# Redesigning an antibody against an intestinal-like fatty acid-binding protein

The target is an intestinal-like fatty acid-binding protein from sea stars (Asteroidea).

Target sequence: MPANFSGKWVSGASEGWDKFLGKFGVPVEKFPADIVVTEEIAQSGDAINIKTSNNKDDKVKQVTINVGQNFKDTIGGGKELEFTTAWQGDKLVMTGIDGKGSVTRELSGGNMLVTFTHEGVVAKSTYNKA

Starting antibody Fv, numbered sequentially along each chain: VH: QVQLVQSGAEVKKPGSSVKVSCKASGGTFNDYEVSWVRQAPGQGLEYLGWIIPAIGVTKYNEKFKGRVTITADKSTSTAYMELSSLRSEDTAVYYCARGGDSESVSSLGLGYWGQGTMVTVSS VL: DVVMTQSPLSLPVTLGQPASISCRSSQSLVDSYGITSLYWFQQRPGQSPRRLIYKVSNRASGVPDRFSGSGSGTDFTLKISRVEAEDVGVYYCMQSRDDTLTFGQGTKLEIK

In silico complex, binder last:
């Protein structure tokens, strides 16, 4: 059975974000050290709906990932990224079709670990269940 | 931009069921909760439940336990609310509503509303 | 279950004067993320509800700046700085914490 990420998740420990955001030219002030990111996830099998918000503004982003189908996402400046999506055991693996990056999600010890890679740079966030 | 158009008025007998439709146009349908809210004549607003069409997940008001079924058809961008075992106190205008009109508003913030569907339950 | 209580339930106002509507929740509406999911709606006679305010104090698109929201925790207020004829209707607060929705009873605003 695939992992079930349903729940309300609040970011805690993180690492690597300064260097990771630098790869995209994102100013560090858009991710201040005290930012808290919230992901509210509703999942039914391979269909995953994620609401993402934060404590620094009132923006909410809501997307659906259908594992096994490609997922498109838009980053700052309007650039669209596209990923293949698949389960590797209980890990959700999203692989950029341009070969440059990935996003993985997995459950560990009651927490959700999200790992981003781009051209060799790694950023990780641990989300605690609220 | 997003528009929600509901099915027409219905007259029903006690004990029967009604199914109201809500067709969305002008935006993304599947990713956002479609909520159902009713208003009895001269009364306030009462939440019934919602569905996320893309994944089929629903949540219902416990007061309607077992009587409300909310579904969606992604191919036609249409959500449905079925209320069974109708009673006279179910006479109301039934609204569908949706959020997600900007990054600054949650999907349950109900920024878009249908025109309402009058359901009259009488013998 | 979060209960939303509005006062007053009937609000006669002289045209051009301010109006203030109170909404109180039975539990704090601040979630563990610091977000307060409190909304205000206007329902003009014969129409569907219209969102005025989201997340306590943010005006929805197209809402005149004479409408403002404030409050925190369990106590919230909608203010209209100068009531106009088109403001006649019923006003509802709503909460969406924990993904369930509850509305206040409504406040009927009338021109006296």
């Amino acid at each position: 059975m695939p992992a079930n990420f349903s729940g309300k998740w609040v970011s805690g420990a993180s690492e690597g974000w300064d260097k990771f955001l630098g790869k995209f030219g994102v100013p560090v002030e858009k991710f201040p050290a005290d930012i808290v990111v919230t992901e509210e996830i509703a999942q039914s099998g391979d269909a995953i709906n994620i609401k993402t918000s934060n404590n620094k503004d009132d923006k909410v982003k809501q997307v659906t990932i259908n594992v096994g189908q490609n997922f498109k996402d838009t980053i700052g400046g309007g650039k669209e990224l596209e990923f293949t999506t698949a389960w590797q055991g209980d890990k959700l693996v999203m692989t950029g079709i341009d070969g440059k990056g990935s996003v993985t999600r997995e459950l560990s010890g009651g927490n959700m670990l999200v790992t981003f890679t781009h051209e060799g740079v790694v950023a990780k966030s641990t989300y605690n269940k609220a | 931009q997003v528009q929600l158009v509901q099915s027409g008025a219905e007259v029903k007998k006690p004990g029967s069921s009604v199914k109201v439709s809500c067709k969305a146009s002008g935006g993304t349908f599947n990713d956002y909760e479609v909520s159902w809210v009713r208003q009895a004549p001269g009364q306030g607003l009462e939440y019934l439940g919602w569905i996320i069409p893309a994944i089929g997940v629903t949540k219902y008001n416990e007061k309607f336990k077992g009587r409300v079924t909310i579904t969606a058809d992604k191919s036609t961008s249409t959500a449905y609310m079925e209320l069974s075992s109708l009673r006279s106190e179910d006479t109301a205008v039934y609204y569908c509503a949706r959020g997600g009109d900007s990054e600054s508003v949650s999907s349950l913030g109900l920024g878009y509303w249908g025109q309402g569907t009058m359901v009259t339950v009488s013998s | 279950d979060v209960v939303m209580t509005q006062s007053p339930l009937s609000l006669p106002v002289t045209l051009g004067q301010p109006a203030s509507i109170s909404c109180r929740s039975s539990q704090s509406l601040v979630d563990s993320y610091g977000i307060t999911s409190l909304y205000w709606f206007q329902q003009r006679p014969g129409q569907s509800p219209r969102r005025l305010i989201y997340k306590v104090s943010n005006r929805a698109s197209g809402v005149p700046d004479r409408f403002s929201g404030s409050g925190s925790g369990t106590d919230f207020t909608l203010k209209i700085s100068r009531v106009e004829a088109e403001d006649v209707g019923v006003y509802y607060c709503m909460q969406s914490r924990d993904d369930t929705l509850t509305f206040g009873q409504g406040t009927k605003l009338e021109i006296k």

Every structure and every effect on binding described here is computed, not measured.

## 1. VH E103->Y

VH E103, in CDR-H3, only grazes target loop residues D58 and K59. Set against the starting design, the tyrosine variant comes out ahead in predicted affinity.

The ring rests against target K59, and VL K55 gains contact with target D58, although VL Y33 leaves target V10 and A130. Tyrosine probably helps by covering the lysine's hydrocarbon stem and removing a negative charge near target D58. This candidate becomes the template, the design to which substitutions are added and compared.

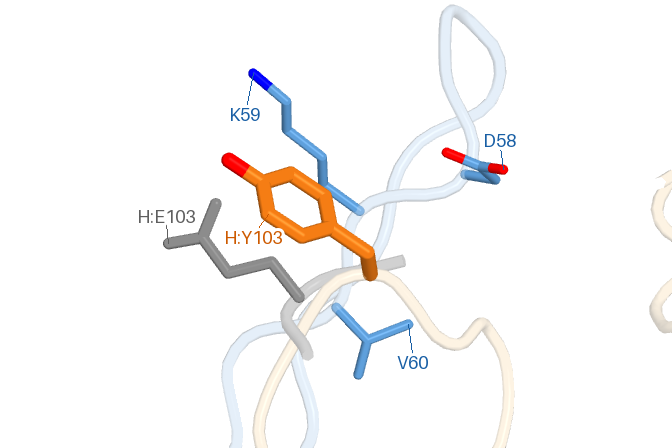
VH E103->Y, with the old side chain gray, the new one orange, and target D58, K59 and V60 blue. Only one of the repeated predictions is pictured each time, with dashes for its possible hydrogen bonds; only those that persist from model to model count as bonds in the text.

## 2. VH D31->N

VH D31, in CDR-H1, hydrogen-bonds to target N49 and Q62 through its backbone and to target T64 through its side chain. The asparagine variant is predicted to leave the antibody far less able to bind.

No reliable bound arrangement emerges. Asparagine keeps aspartate's size but loses its charge and trades a hydrogen-bond acceptor for a donor, which suggests that the carboxylate itself matters. The template stays.

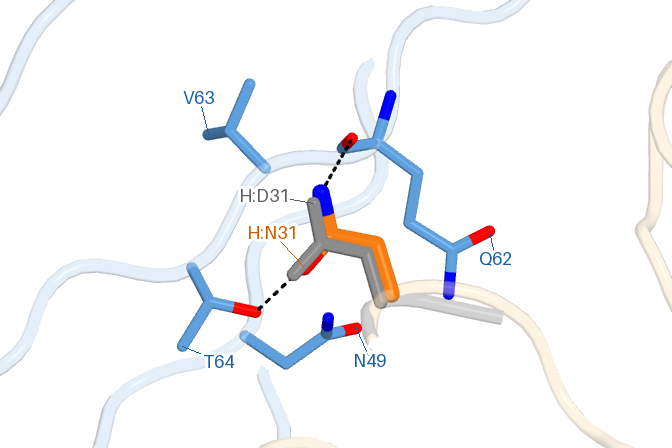
VH D31->N beside target N49, Q62, V63 and T64.

## 3. VH L108->F

VH L108, in CDR-H3, has no consistent contact with the target. Swap in phenylalanine and the antibody ends up a weaker binder in the prediction.

The ring just brushes target K51, and VL Y33 regains target V10. These contacts do not explain the loss; perhaps the extra bulk disturbs CDR-H3. Leucine is kept.

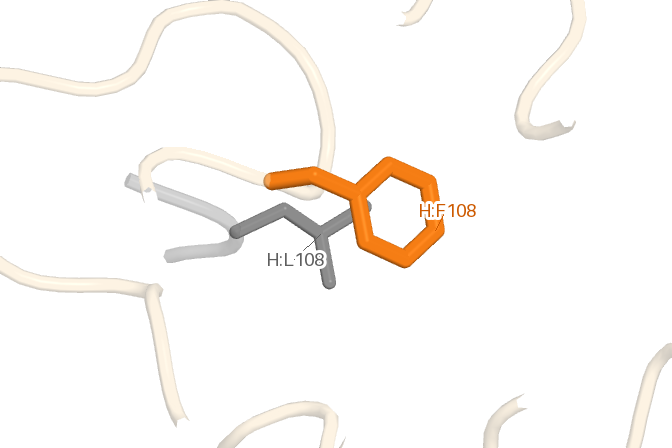
VH L108->F, with no target residue near enough to draw.

## 4. VH D31->N and VL A60->L

This candidate changes VH D31, the partner of target N49, Q62 and T64, along with VL A60, a CDR-L2 residue without steady target contact. Modeling suggests that the antibody loses much of its affinity.

The complex cannot be placed with confidence. VH D31->N did the same alone, so the leucine evidently offers no rescue, and its own effect is hidden. The pair is dropped.

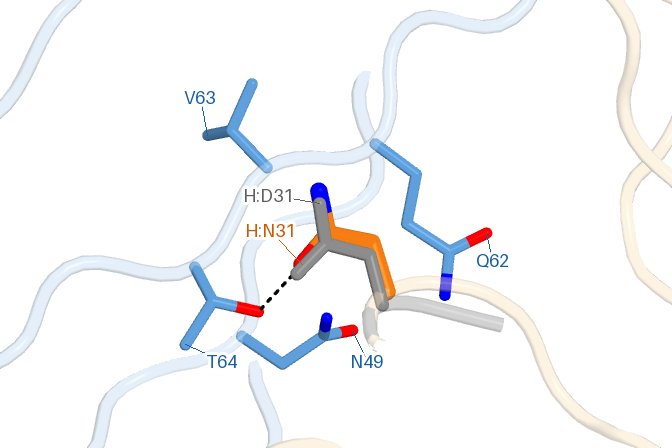
VH D31->N with target N49, Q62, V63 and T64.

## 5. VH S102->N and VH Y103->W

In CDR-H3, VH S102 skims target V60, while VH Y103 lies against target K59. Checked in silico, the pair looks like a major downgrade in binding.

The model finds no dependable pose. Two larger neighbors may crowd the target loop, though either could be responsible alone. Neither is kept.

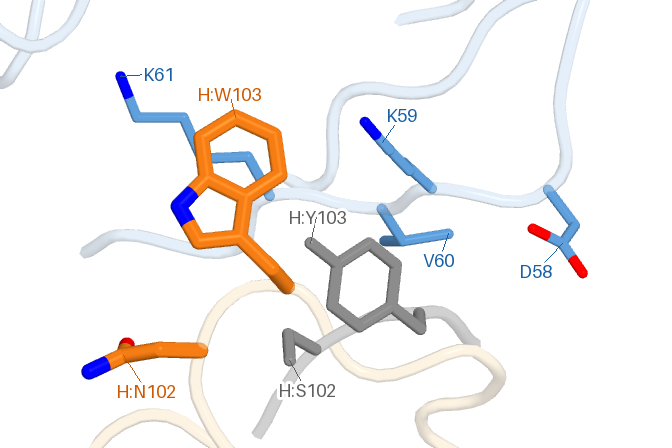
VH S102->N and Y103->W laid onto the template's pose, with target D58, K59, V60 and K61.

## 6. VH E33->D and VH S107->V

VH E33, in CDR-H1, forms a salt bridge with target K51. Both it and VH S107, in CDR-H3, hydrogen-bond to target Q62. The variant's computed affinity comes out far behind the template's.

Its binding geometry is uncertain. Aspartate may be too short to reach glutamate's partners, and valine has no hydroxyl to offer target Q62. The effects cannot be separated, and the template stands.

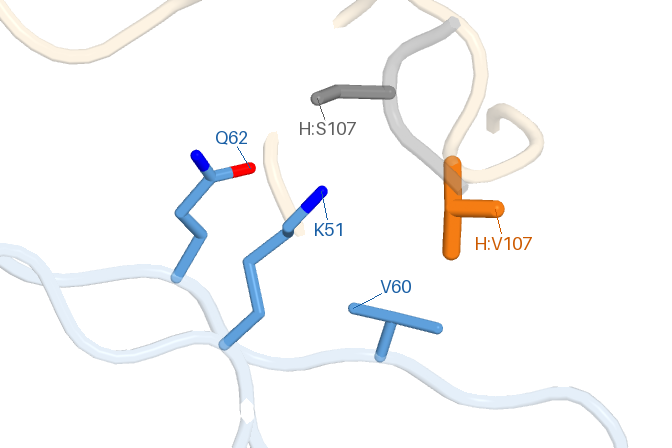
VH S107->V laid onto the template's pose, with target K51, V60 and Q62.

## 7. VH D31->L and VH V105->K

VH D31 bonds to target N49, Q62 and T64, while VH V105, in CDR-H3, lightly touches target D58 and V60. These substitutions are expected to leave the antibody much less able to bind.

No convincing complex forms in the model. Leucine's side chain cannot hydrogen-bond to target T64, which may be explanation enough, but the lysine's share is unknown. Both are discarded.

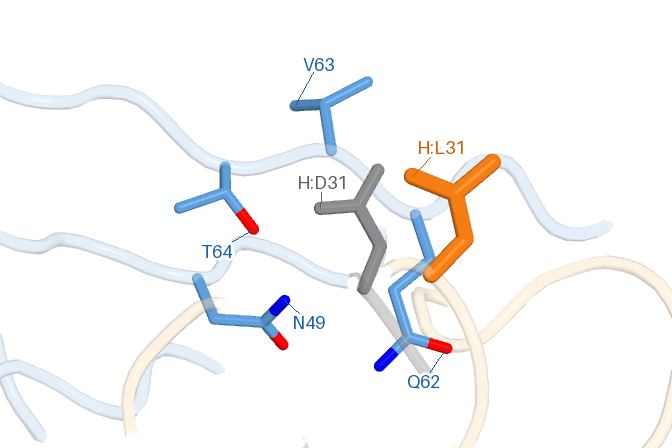
VH D31->L laid onto the template's pose, with target N49, Q62, V63 and T64.

## 8. VH D31->Y and VH Y32->L

These CDR-H1 neighbors both meet target Q62, VH D31 by a hydrogen bond and VH Y32 by packing. Swap in tyrosine and leucine and the antibody ends up a far weaker predicted binder.

There is no trustworthy pose to inspect. Replacing a small acid with a bulky ring, removing the adjacent ring, or both could spoil the fit to the target strands. The template is unchanged.

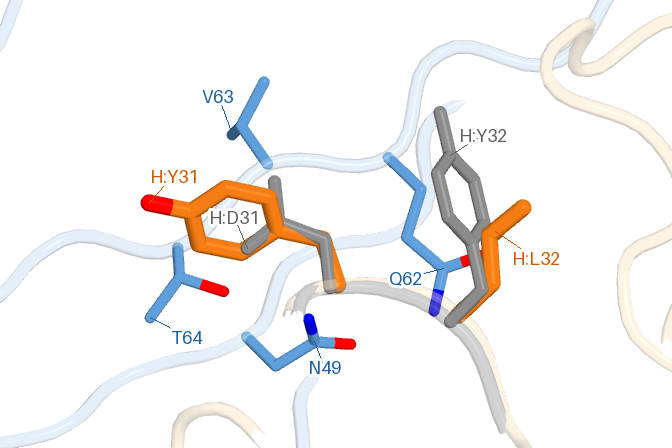
VH D31->Y and Y32->L laid onto the template's pose, with target N49, Q62, V63 and T64.

## 9. VH D31->Y and VH S107->E

VH D31 and VH S107 hydrogen-bond to target Q62 from different loops. Modeling suggests that, with both replaced, affinity falls sharply.

The docking is unresolved. An acid added to CDR-H3 apparently does not make up for the one removed from CDR-H1, and may carry its own cost. Neither substitution goes forward.

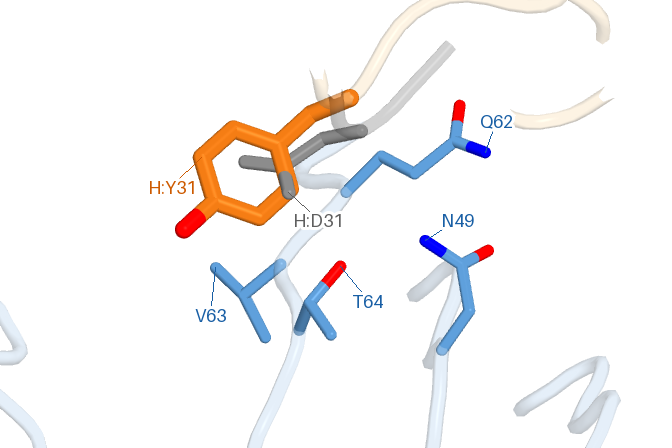
VH D31->Y laid onto the template's pose, with target N49, Q62, V63 and T64.

## 10. VH E33->N and VH S104->F

VH E33 engages target K51 and Q62, whereas VH S104, in CDR-H3, only brushes target D58 and K59. In silico, this candidate looks like a steep downgrade in binding.

The model cannot settle on a complex. Neutral asparagine cannot form the salt bridge, a plausible cause, although the large phenylalanine could also interfere. Both are set aside.

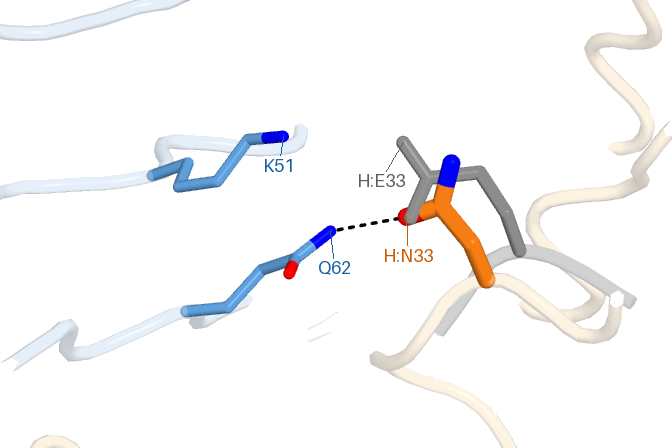
VH E33->N with target K51 and Q62.

## 11. VH S102->G and VH V105->S

VH S102 grazes target V60, and VH V105 grazes target D58 and V60. Set against the template, the variant's predicted affinity comes out behind.

The glycine makes no steady contact, while the serine keeps valine's faint ones. VH D31 gains packing with target V63 and VL Y33 with target V10, but VL K55 loses a hydrogen bond to the backbone of target D58. Smaller residues may leave CDR-H3 too flexible. The template remains.

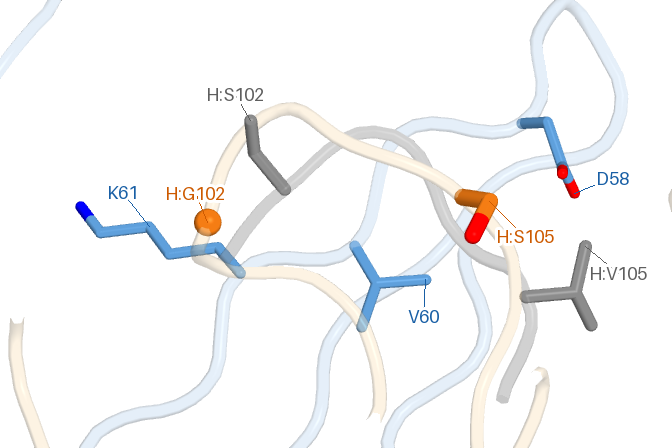
VH S102->G and V105->S, with the template laid onto the new pose beside target D58, V60 and K61.

## 12. VH T58->P and VL T100->I

Neither VH T58, in CDR-H2, nor VL T100, in CDR-L3, touches the target consistently. The two substitutions are predicted to leave the antibody better able to bind.

The new residues make no steady contact either, but the interface adjusts. VH I55 picks up target I48, and VH S102 hydrogen-bonds to the backbone of target Q62. VH S107 trades its bond to target Q62 for packing against target V60, while VL K55 lets go of target D58. The benefit seems indirect, perhaps through loop shape, and cannot be assigned to either substitution. Both enter the template.

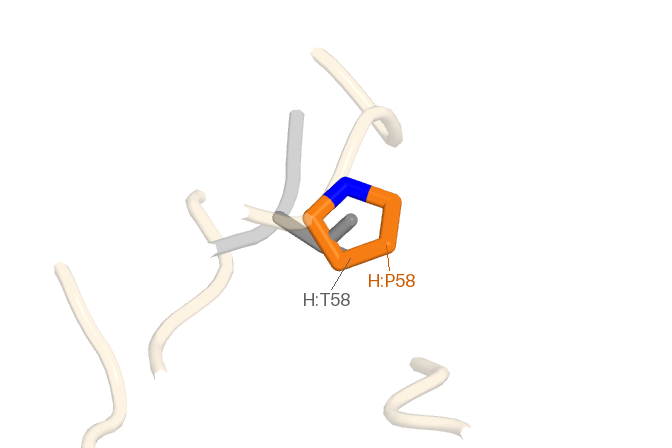
VH T58->P, with no target residue near enough to draw.

## 13. VH Y103->R and VL A60->L

In the current template, VH Y103 only skims target V60 and T74, and VL A60 has no steady partner on the target. Swap in arginine and leucine and the antibody ends up a stronger binder in the model.

The pose shifts. VH R103 hydrogen-bonds to the backbone of target N54 and D57, pairs backbone to backbone with target D58, and lies against target D58 and V60. VH D101 forms a backbone pairing with target V60, where VH S106 takes over packing from VH S107 and L108. VH S102 exchanges its bond to target Q62 for contact with target D58.

Arginine's reach and hydrogen-bond donors probably suit the carbonyls around this acidic loop. The leucine makes no steady contact, but an indirect contribution cannot be excluded. Both join the template.

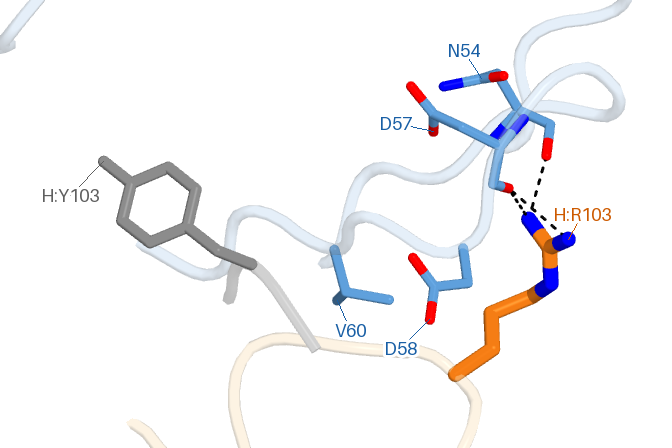
VH Y103->R, with the previous template laid onto the new pose beside target N54, D57, D58 and V60.

## 14. VH D31->H and VH L108->D

VH D31 still bonds to target N49, Q62 and T64, and VH L108 now just reaches target K51. Modeling suggests that the substitutions cost a great deal of affinity.

No credible pose results. Any attraction between the new aspartate and target K51 seems insufficient to offset losing the carboxylate at VH position 31, and removing the leucine may itself hurt. Neither is adopted.

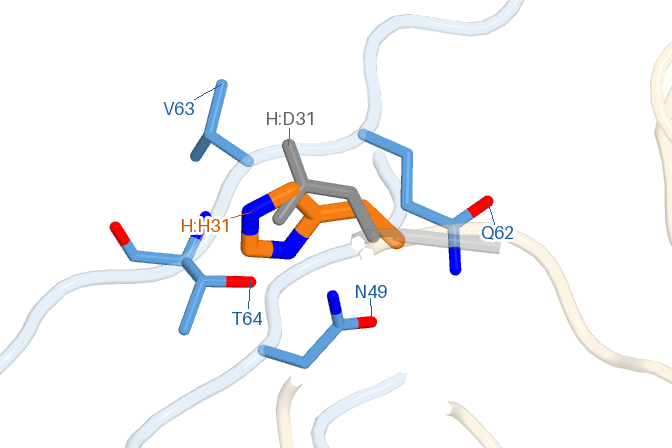
VH D31->H laid onto the template's pose, with target N49, Q62, V63 and T64.

## 15. VH I55->R

VH I55, in CDR-H2, sits against target strand residues A47, I48 and N49. Checked in silico, arginine looks like a severe downgrade in binding.

The antibody no longer docks reliably. This patch probably suits a compact hydrophobic side chain, and a long, charged one would be costly to bury there. Isoleucine stays.

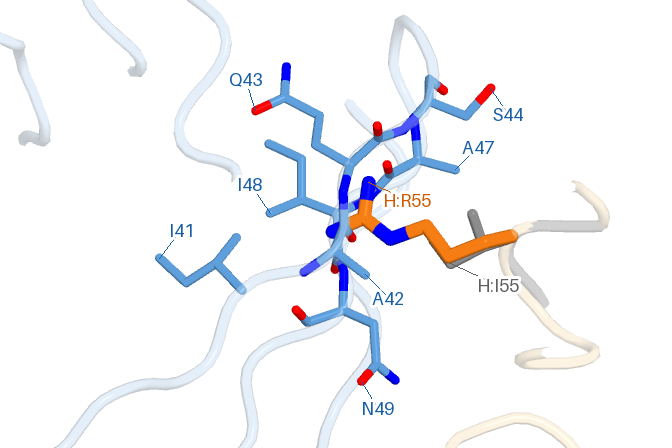
VH I55->R laid onto the template's pose, with target I41, A42, Q43, S44, A47, I48 and N49.

## 16. VH D31->Q

VH D31 holds target T64 by its side chain and target N49 and Q62 by its backbone. The glutamine variant's predicted affinity comes out far behind the template's.

The backbone bonds survive, but the side chain bonds to the backbone of target Q62 instead of to T64. The pose shifts: VH I55 gains target A42, while VH D101, S102 and R103 lose their links to target V60, D58 and N54, respectively. As with asparagine, an amide appears unable to stand in for the carboxylate, so aspartate is retained.

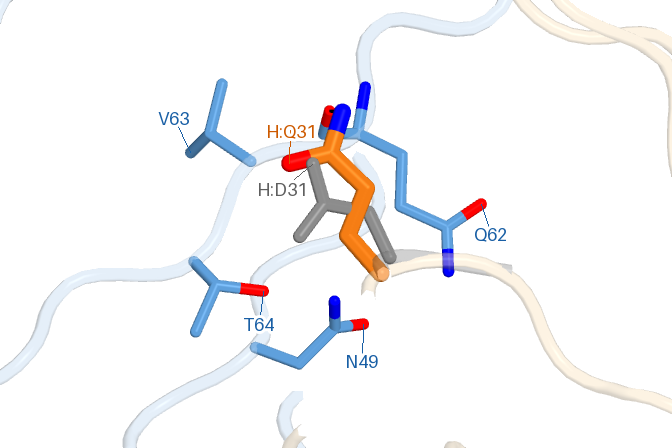
VH D31->Q with target N49, Q62, V63 and T64.

## What the predictions favor

The best design is candidate 13, predicted to bind far better than the start and with a confidently modeled interface. It carries VH T58->P, VH E103->R (by way of tyrosine), VL A60->L and VL T100->I.

Final sequence: VH: QVQLVQSGAEVKKPGSSVKVSCKASGGTFNDYEVSWVRQAPGQGLEYLGWIIPAIGVPKYNEKFKGRVTITADKSTSTAYMELSSLRSEDTAVYYCARGGDSRSVSSLGLGYWGQGTMVTVSS VL: DVVMTQSPLSLPVTLGQPASISCRSSQSLVDSYGITSLYWFQQRPGQSPRRLIYKVSNRLSGVPDRFSGSGSGTDFTLKISRVEAEDVGVYYCMQSRDDILTFGQGTKLEIK

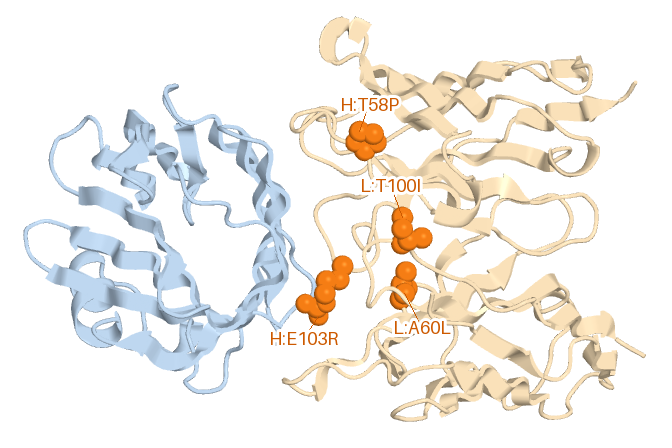
The final complex, with the target pale blue, the antibody pale orange, and side chains that differ from the start as orange spheres.

On the target's strands, the predictions favor precise polar contacts from CDR-H1. The clearest preference is aspartate at VH 31, facing target N49, Q62 and T64. They also favor keeping VH E33 for target K51 and Q62, and VH Y32 against target Q62, though these were changed only in pairs. Alongside, nonpolar VH I52, A54 and I55 cover target A47 to N49 and T64. In the final model, VL D31 adds a salt bridge to target K8, and VL Y33 rests on target V10 and N128.

The room for improvement appears at the target loop from D57 to V60. At VH 103, tyrosine is favored over glutamate, and arginine, tested together with VL A60->L, does better still, probably by bonding to the target's backbone. The paired VH T58->P and VL T100->I seem to help indirectly.

The predictions argue against replacing VH D31, even with a similar amide, and against arginine at VH 55 or phenylalanine at VH 108. They also disfavor enlarging VH 102 and 103 together to asparagine and tryptophan, or trimming VH 102 and 105 together to glycine and serine.